Notebook: redesign of a nanobody against the NYN domain-containing protein of Modestobacter marinus

The target was the NYN domain-containing protein from Modestobacter marinus, possibly one domain of it, and the binder was a nanobody of 117 residues.

Target sequence: PCQDPSGTPLTKNWEVLVDRAGLFVDAGYLLSEGAKLILGTGKRSEIEVKVGALANSLMELVQEESDLPLLRTYWYDGCWSNRLTTEHENVREVPLVKLRLGKMTPSGQKGVDSLIFRDLTTLARERAIATAYLVAGDEDLREAVTMAQDLGVQVTLVTVIPADRLNTSEALVNEADLVVDLEASWLAPHFKLREDAKPAD
Starting nanobody sequence: DVQLVESGGGVVQPGGSLRLSCVASGYPLKYMSMGWYRQAPGKEREKVAHIRNKNNAKYADSAKGRFTISRDESKNTVYLQMNSLRPEDTAAYYCRAFVYAEGTTYWGQGTLVTVSS

Folding the sequences together gives this model.
Amino acid sequence: PCQDPSGTPLTKNWEVLVDRAGLFVDAGYLLSEGAKLILGTGKRSEIEVKVGALANSLMELVQEESDLPLLRTYWYDGCWSNRLTTEHENVREVPLVKLRLGKMTPSGQKGVDSLIFRDLTTLARERAIATAYLVAGDEDLREAVTMAQDLGVQVTLVTVIPADRLNTSEALVNEADLVVDLEASWLAPHFKLREDAKPAD
Amino acid sequence: DVQLVESGGGVVQPGGSLRLSCVASGYPLKYMSMGWYRQAPGKEREKVAHIRNKNNAKYADSAKGRFTISRDESKNTVYLQMNSLRPEDTAAYYCRAFVYAEGTTYWGQGTLVTVSS
């Protein structure tokens, strides 16, 4: 001790800290608005989407845009019962995807915005992510965006933009640091009408 | 099924140029994100550039200012123009396609680029 005057560590084994991106997906927004744009109907009962492929495609887009590896993808959706749908089971099996379920009521889903707020702000507060990608259009999320930004996280809003632009809050768009619009060519391969929804001939 | 066939590799002196081509078949480029990767002997494969559409191209730091990725939808082909080549650019270059509808990646077999005096 007296021949080593160090009272402070001079060198530690240096961990390589890699910035990570977080992806936060409001599935209700994405699936309804995507189907509306591509197929002319936002009714999820009328469409078929391979949610695993869609989730992987979003994760690819985020990594392309951010040049960062993902920490995790959160997939938020409503649930009418205590049992998972086949769609929910399929998406949560995708590596790096975490399913979050809010409750469905006759007036719409509840709690999805609160779940997004909680997850985004928790990750921002813990400095677990350097950047966040939010697939959503609800103005109620503006405060979550602001709080993440105040905690040092860049927020990119990923949008489905129909011609009338009524599906995404202008306030939310203006608050985000960046906006990425999902193009029709990107969206189209994911959305198909269900066979049992087609007119009989 | 998507197939990717690269061409245009070869031996070139430092400071030279090469243009790599990747012809995709079986699926239109507009439904895919395309990229170029490379792998030098004993190293991990690394991204060189990618392009989602003609207005969305990105480059690794080692490629910026020297390499240009582009796509030609009518020929279903993606290009990598490589200028001011250096010995450290020596590698096998691979075309990569990400197919949106599948959420999956396809790779070409590669084309060799050697930069030496």

Residues were numbered sequentially along each chain, not by an antibody scheme. All structures were computer models, and every binding outcome was a prediction computed from those modelled interfaces, not a measurement.

The modelled site on the target was strongly acidic. One helix presented Glu60, Leu61, Glu64 and Glu65, with Asp67 just beyond it and Asn56 and Ser57 at its near end. Beside it lay a second patch containing Glu183, Ser185, Trp186, Pro189 and His190. In the starting nanobody, Arg52 and Lys58 (CDR2) and Arg96 (CDR3) formed salt bridges with the acids. His50 (CDR2) packed against Glu64, and Ser33 (CDR1) hydrogen-bonded to it. Tyr31 (CDR1) rested on Pro189, Phe98 (CDR3) covered Asn56, Ser57 and Glu60, and Tyr100 (CDR3) packed on Trp186 while its backbone hydrogen-bonded to Ser57. This was the first template. Each design below was compared with the template current at that point.

Design 1. It was K54D that was evaluated, and the resulting binder was predicted to be a far looser binder of the target than the template. Lys54, in CDR2, had made no steady contact with the target, and the model gave no reliable placement for Asp54. A likely reason is charge: the mutation swapped a positive side chain for a negative one facing an acidic surface. The template was kept.

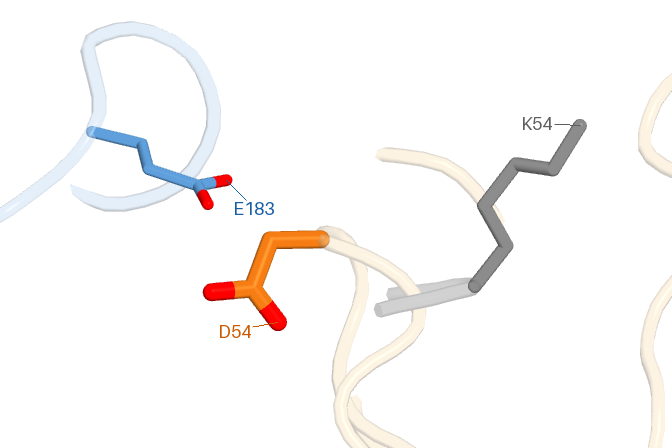
K54D in close-up, with the old side chain gray, the new one orange and the target's Glu183 blue, the variant being laid onto the template's pose. These views use one predicted model apiece and draw its polar contacts as dashes; the text follows the consensus of the predictions, so the two can differ.

Design 2. Following R96Q, predicted binding to the target was greatly reduced. Arg96 of CDR3 had formed a salt bridge with the target's Glu60; no dependable pose was obtained with Gln96. Glutamine is polar but uncharged, so it could not have replaced that salt bridge, which probably contributed to the loss. The template stayed as it was.

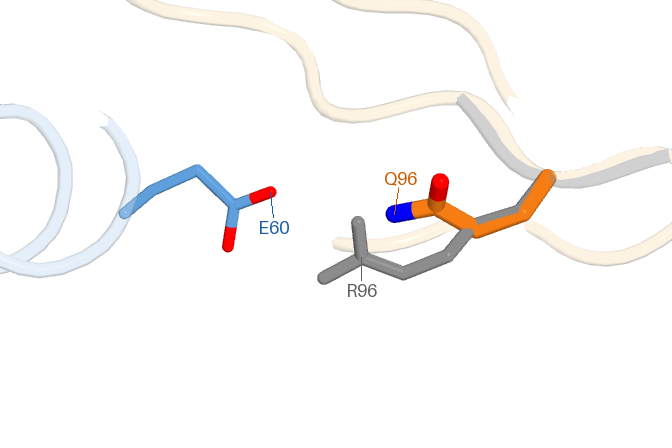
R96Q in close-up near the target's Glu60, the variant being laid onto the template's pose.

Design 3. As for M34A, the binder ended up binding better, by prediction. Residue 34 of CDR1 had no steady target contact before or after, so any effect was indirect. Elsewhere, the binder's Lys30 now packed on Ser185 and its Lys47 formed a salt bridge with Glu64, while Ser33 and Arg52 lost their bonds to Glu64. The smaller side chain may have let neighboring residues resettle, though the contacts do not prove it. M34A was carried forward into the template.

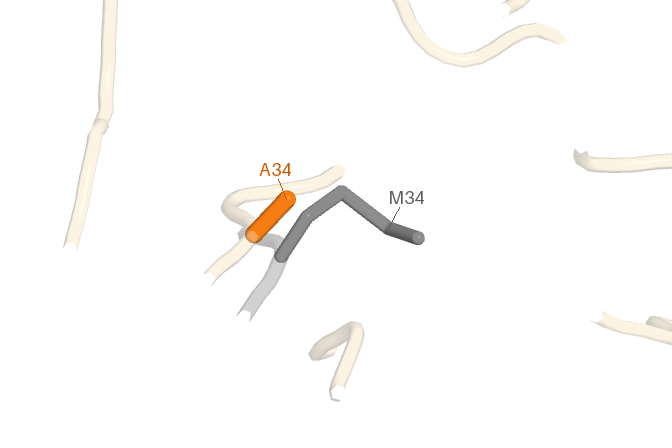
M34A in close-up, with no target residue close enough to be drawn.

Design 4. Flagging R52G — probably far looser than the template. In the template, Arg52 of CDR2 packed on the target's Leu61 and formed a salt bridge with Glu65. Gly52 has no side chain with which to do either, which plausibly explains the result, and its pose could not be trusted. The mutation was dropped.

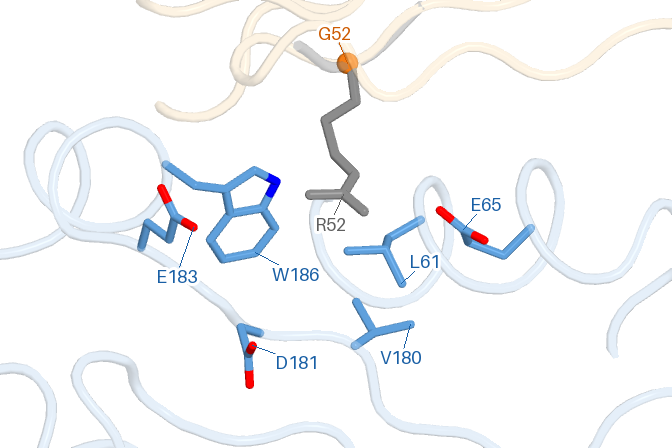
R52G in close-up, with the target's Leu61, Glu65, Val180, Asp181, Glu183 and Trp186.

Design 5. It was Y31I that was evaluated, and the resulting binder was predicted to be a far looser binder of the target than the template. Tyr31 of CDR1 had packed on Ser185 and Pro189; Ile31 kept only Pro189. The binder also lost Lys30's packing on Ser185 and Asn53's hydrogen bond to Glu183. Isoleucine is greasy but lacks a flat aromatic ring, and that may be why it covered less of this patch. Tyr31 was retained.

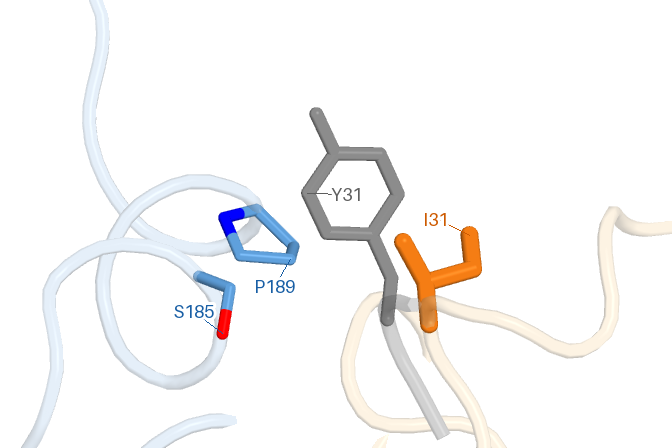
Y31I in close-up, with the target's Ser185 and Pro189.

Design 6. Following G103L, predicted binding to the target was greatly reduced. Gly103 of CDR3 had made only slight contact with the target's Ala53, Asn56 and Ser57, and the model could not settle Leu103 with any certainty. A bulky side chain probably had too little room where glycine had sat so close to the target. The template was unchanged.

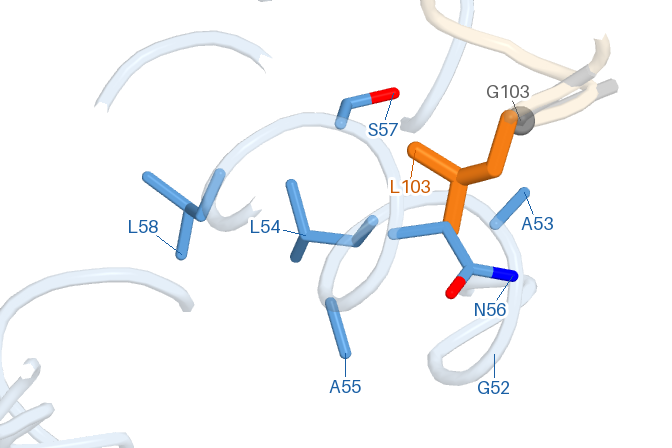
G103L in close-up, with the target's Gly52, Ala53, Leu54, Ala55, Asn56, Ser57 and Leu58, the variant being laid onto the template's pose.

Design 7. As for R52K, the binder ended up binding much worse, by prediction. Arg52 had packed on the target's Leu61 and paired with Glu65, whereas Lys52 yielded no convincing pose. Lysine keeps the positive charge, so charge alone seems not to have been enough; arginine's larger, flatter head group may have mattered. Arg52 was kept.

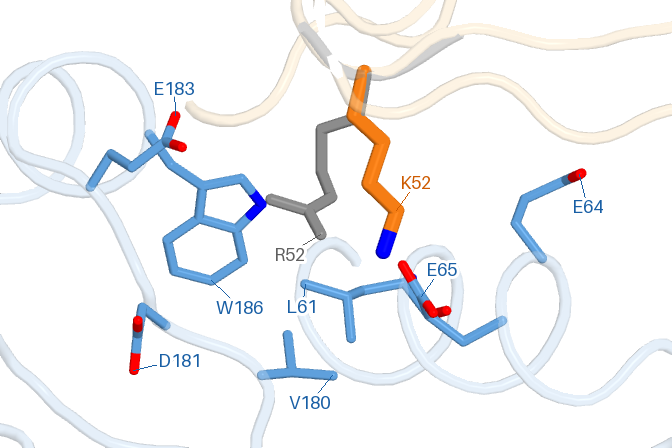
R52K in close-up, with the target's Leu61, Glu64, Glu65, Val180, Asp181, Glu183 and Trp186, the variant being laid onto the template's pose.

Design 8. Flagging Y31F — probably indistinguishable from the template. Phe31 packed on the target's Ser185 and Pro189 just as Tyr31 had. The two side chains differ only by a hydroxyl, which therefore appeared to add little here. With no predicted gain, the mutation was not carried forward.

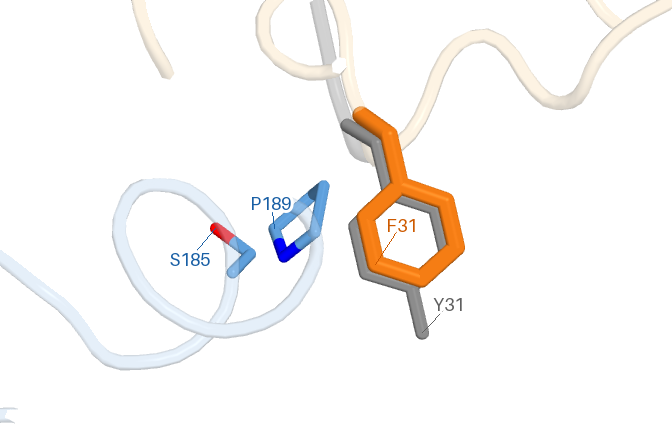
Y31F in close-up, with the target's Ser185 and Pro189.

Design 9. It was Y31R that was evaluated, and the resulting binder was predicted to be a far looser binder of the target than the template. Tyr31 had lain against Ser185 and Pro189, and the model found no credible position for Arg31. Arginine is long and charged, probably a poor substitute for an aromatic ring against proline, even on a target with acids nearby. The template kept Tyr31.

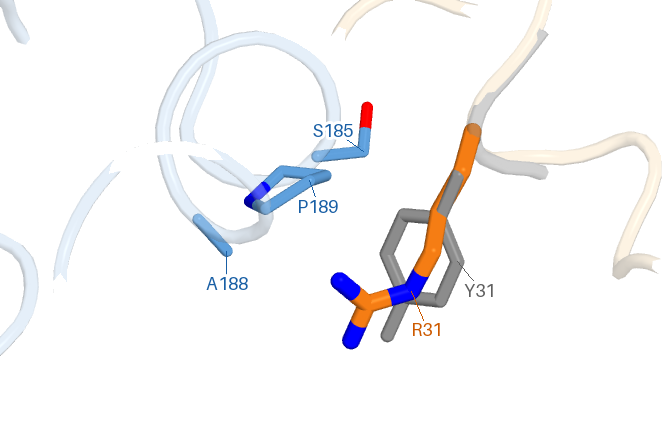
Y31R in close-up, with the target's Ser185, Ala188 and Pro189, the variant being laid onto the template's pose.

Design 10. Following N53Y, predicted binding to the target was greatly reduced. Asn53 of CDR2 had hydrogen-bonded to the target's Glu183, while Tyr53 came without a dependable pose. Tyrosine is much larger than asparagine, and its bulk may have been hard to fit here. Asn53 was retained.

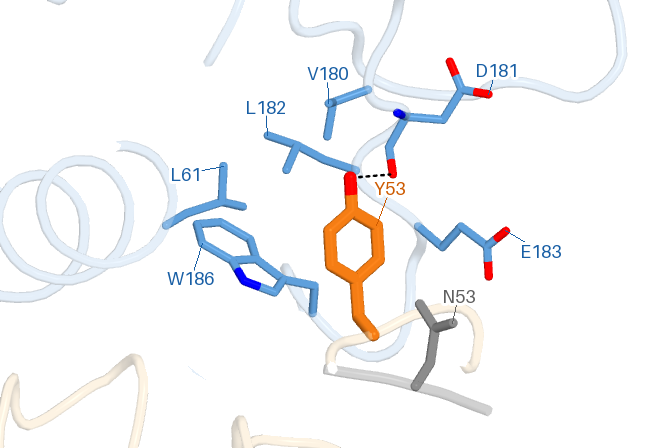
N53Y in close-up, with the target's Leu61, Val180, Asp181, Leu182, Glu183 and Trp186.

Design 11. As for Y31S, the binder ended up binding worse, by prediction. Where Tyr31 had packed on the target's Ser185 and Pro189, Ser31 only grazed Pro189. The binder's Tyr100 moved onto Pro189, but Lys30 lost its packing on Ser185. Serine is probably too small to fill the space left by the ring. The mutation was dropped.

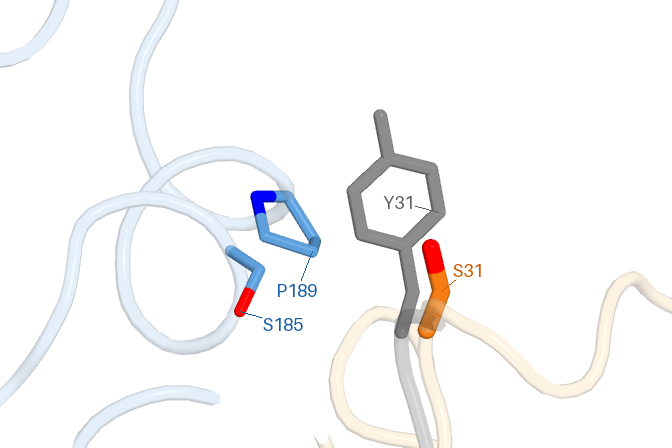
Y31S in close-up, with the target's Ser185 and Pro189.

Design 12. Flagging R52Q — probably far looser than the template. Arg52's salt bridge with the target's Glu65 disappeared, and Gln52 made only light contact with Leu61. Lys58 of the binder also lost its salt bridge with Asp67. Glutamine carries no charge, a likely handicap opposite these acids. Arg52 stayed.

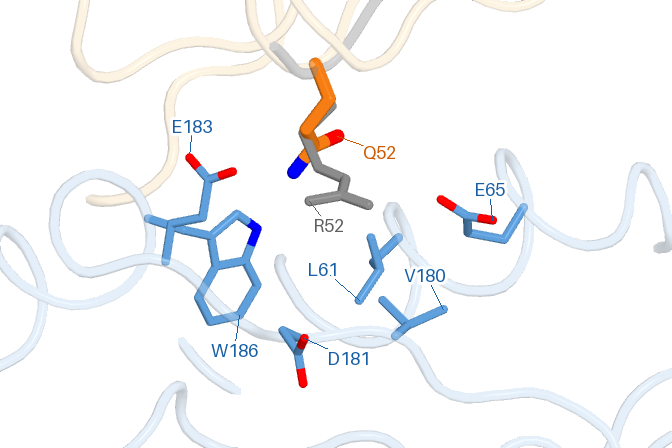
R52Q in close-up, with the target's Leu61, Glu65, Val180, Asp181, Glu183 and Trp186.

Design 13. It was H50Y that was evaluated, and the resulting binder was predicted to be a tighter binder of the target than the template. Tyr50 of CDR2 packed on the target's Glu64, as His50 had. Around it, the binder's Ser33 gained a hydrogen bond to Glu60, Tyr37 gained one to Glu64, and Lys47 gained one to the backbone of Glu64. Lys58 lost its bond to the Glu64 backbone and its salt bridge with Asp67. The larger aromatic ring may have favored this exchange. H50Y joined the template.

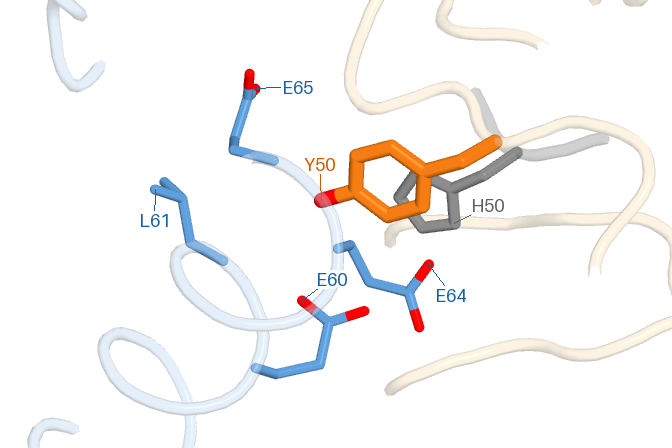
H50Y in close-up, with the target's Glu60, Leu61, Glu64 and Glu65.

Design 14. Following A57I + A101G, predicted binding to the target was enhanced. Residue 57 of CDR2 had no steady target contact in either form. Residue 101 of CDR3 stayed in slight contact with Lys50, Ala53 and Pro189, and as glycine also reached His190. The binder's Tyr50 now packed on and hydrogen-bonded to Glu65, and Arg96 packed on Glu64; Lys30 lost Ser185 and Arg52 lost Trp186. The mutations were made together, so the gain cannot be assigned to either. Both were carried forward.

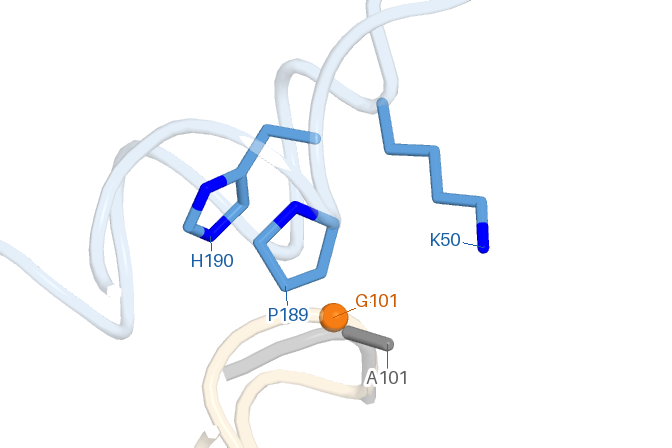
A101G in close-up, with the target's Lys50, Pro189 and His190.

Design 15. As for Y31V + E102Y, the binder ended up binding much worse, by prediction. Val31 kept Pro189 but lost Ser185, while residue 102 of CDR3 touched Ala53 only lightly before and after. Tyr100 gained packing on Pro189, but Tyr50 lost Glu65 and Arg96 lost its packing on Glu64. Valine's small, non-aromatic side chain may have contributed, but the pair was not separated. Neither mutation was kept.

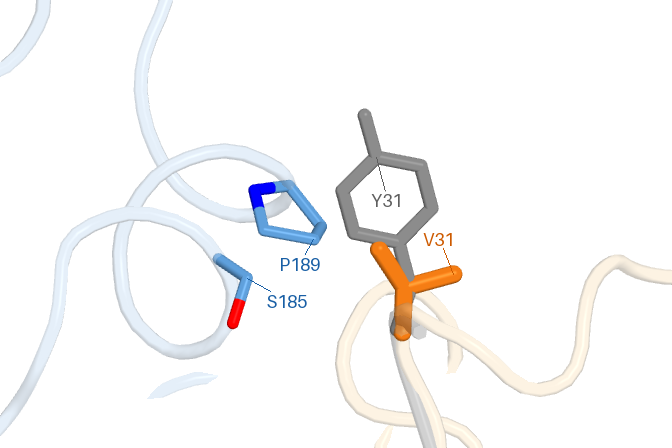
Y31V in close-up, with the target's Ser185 and Pro189.

Design 16. Flagging Y100Q — probably far looser than the template. Gln100 of CDR3 still packed on the target's Trp186, and its backbone still hydrogen-bonded to Ser57 and His190. Arg52 regained Trp186, yet Tyr50 lost Glu65 and Arg96 lost its packing on Glu64. Losing an aromatic ring beside tryptophan may have cost something, though the contacts only partly explain so large a drop. Tyr100 was retained.

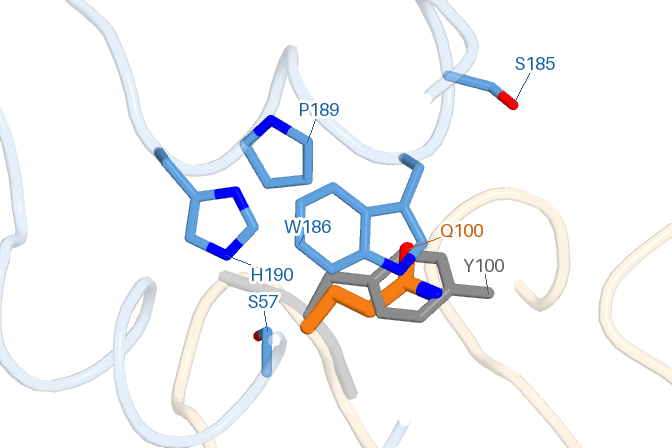
Y100Q in close-up, with the target's Ser57, Ser185, Trp186, Pro189 and His190.

Design 17. It was Y31M + G101L that was evaluated, and the resulting binder was predicted to be a far looser binder of the target than the template. Tyr31 had packed on Ser185 and Pro189, and Gly101 had lightly touched Lys50, Ala53, Pro189 and His190; neither replacement could be placed with confidence. Loss of the ring, added bulk at 101, or both may be responsible. The template stood.

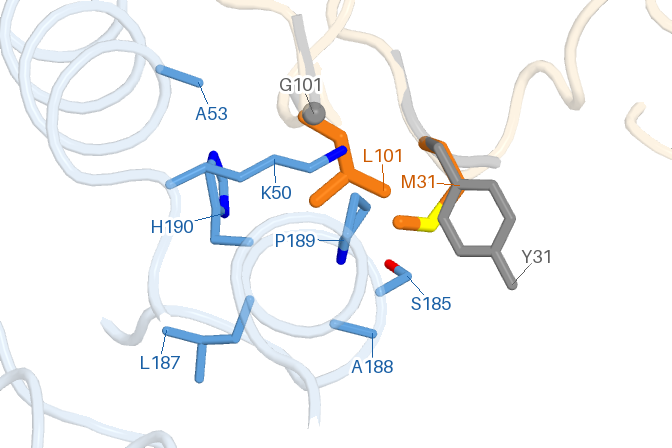
Y31M + G101L in close-up, with the target's Lys50, Ala53, Ser185, Leu187, Ala188, Pro189 and His190, the variant being laid onto the template's pose.

The overall best was therefore the template from design 14, carrying M34A + H50Y + A57I + A101G. It was predicted to bind far better than the starting nanobody, with a confidently modelled interface.

Final nanobody sequence: DVQLVESGGGVVQPGGSLRLSCVASGYPLKYMSAGWYRQAPGKEREKVAYIRNKNNIKYADSAKGRFTISRDESKNTVYLQMNSLRPEDTAAYYCRAFVYGEGTTYWGQGTLVTVSS

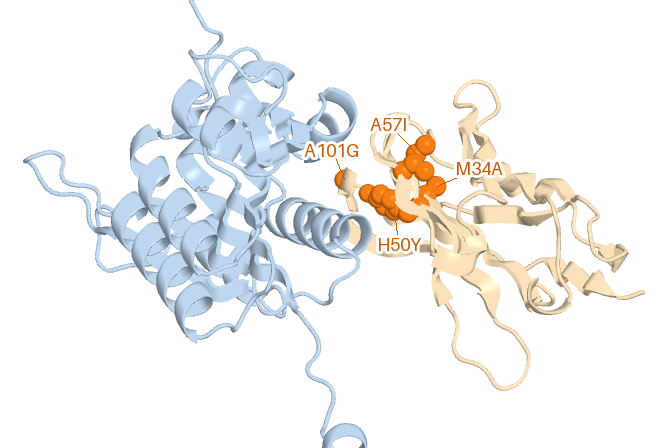
The whole final complex, with the target pale blue, the binder pale orange and the side chains that differ from the start shown as orange spheres.

Taken together, the predictions favor a binder that meets this target's acidic helix with positive charge and its Ser185–Pro189 patch with aromatic rings. At position 52, arginine was preferred: lysine, glutamine and glycine were all predicted to be far worse. Arginine also suited position 96, where it faced Glu60 and Glu64, and an acid at position 54 is best avoided. Position 31 wants a flat aromatic side chain, tyrosine or phenylalanine; serine, isoleucine and arginine all lost out, and valine and methionine failed only in combination with other mutations. Tyrosine was favored over histidine at 50 and over glutamine at 100. Asparagine at 53 and glycine at 103 should not be traded for the bulky residues tried there. Alanine at 34 helped without touching the target. Glycine at 101 and isoleucine at 57 improved the prediction only as a pair, so their separate worth remains open. Ser33, Tyr37, Lys47, Lys58 and Phe98 also contact the target in the final model, but they were never varied, so their importance is only suggested.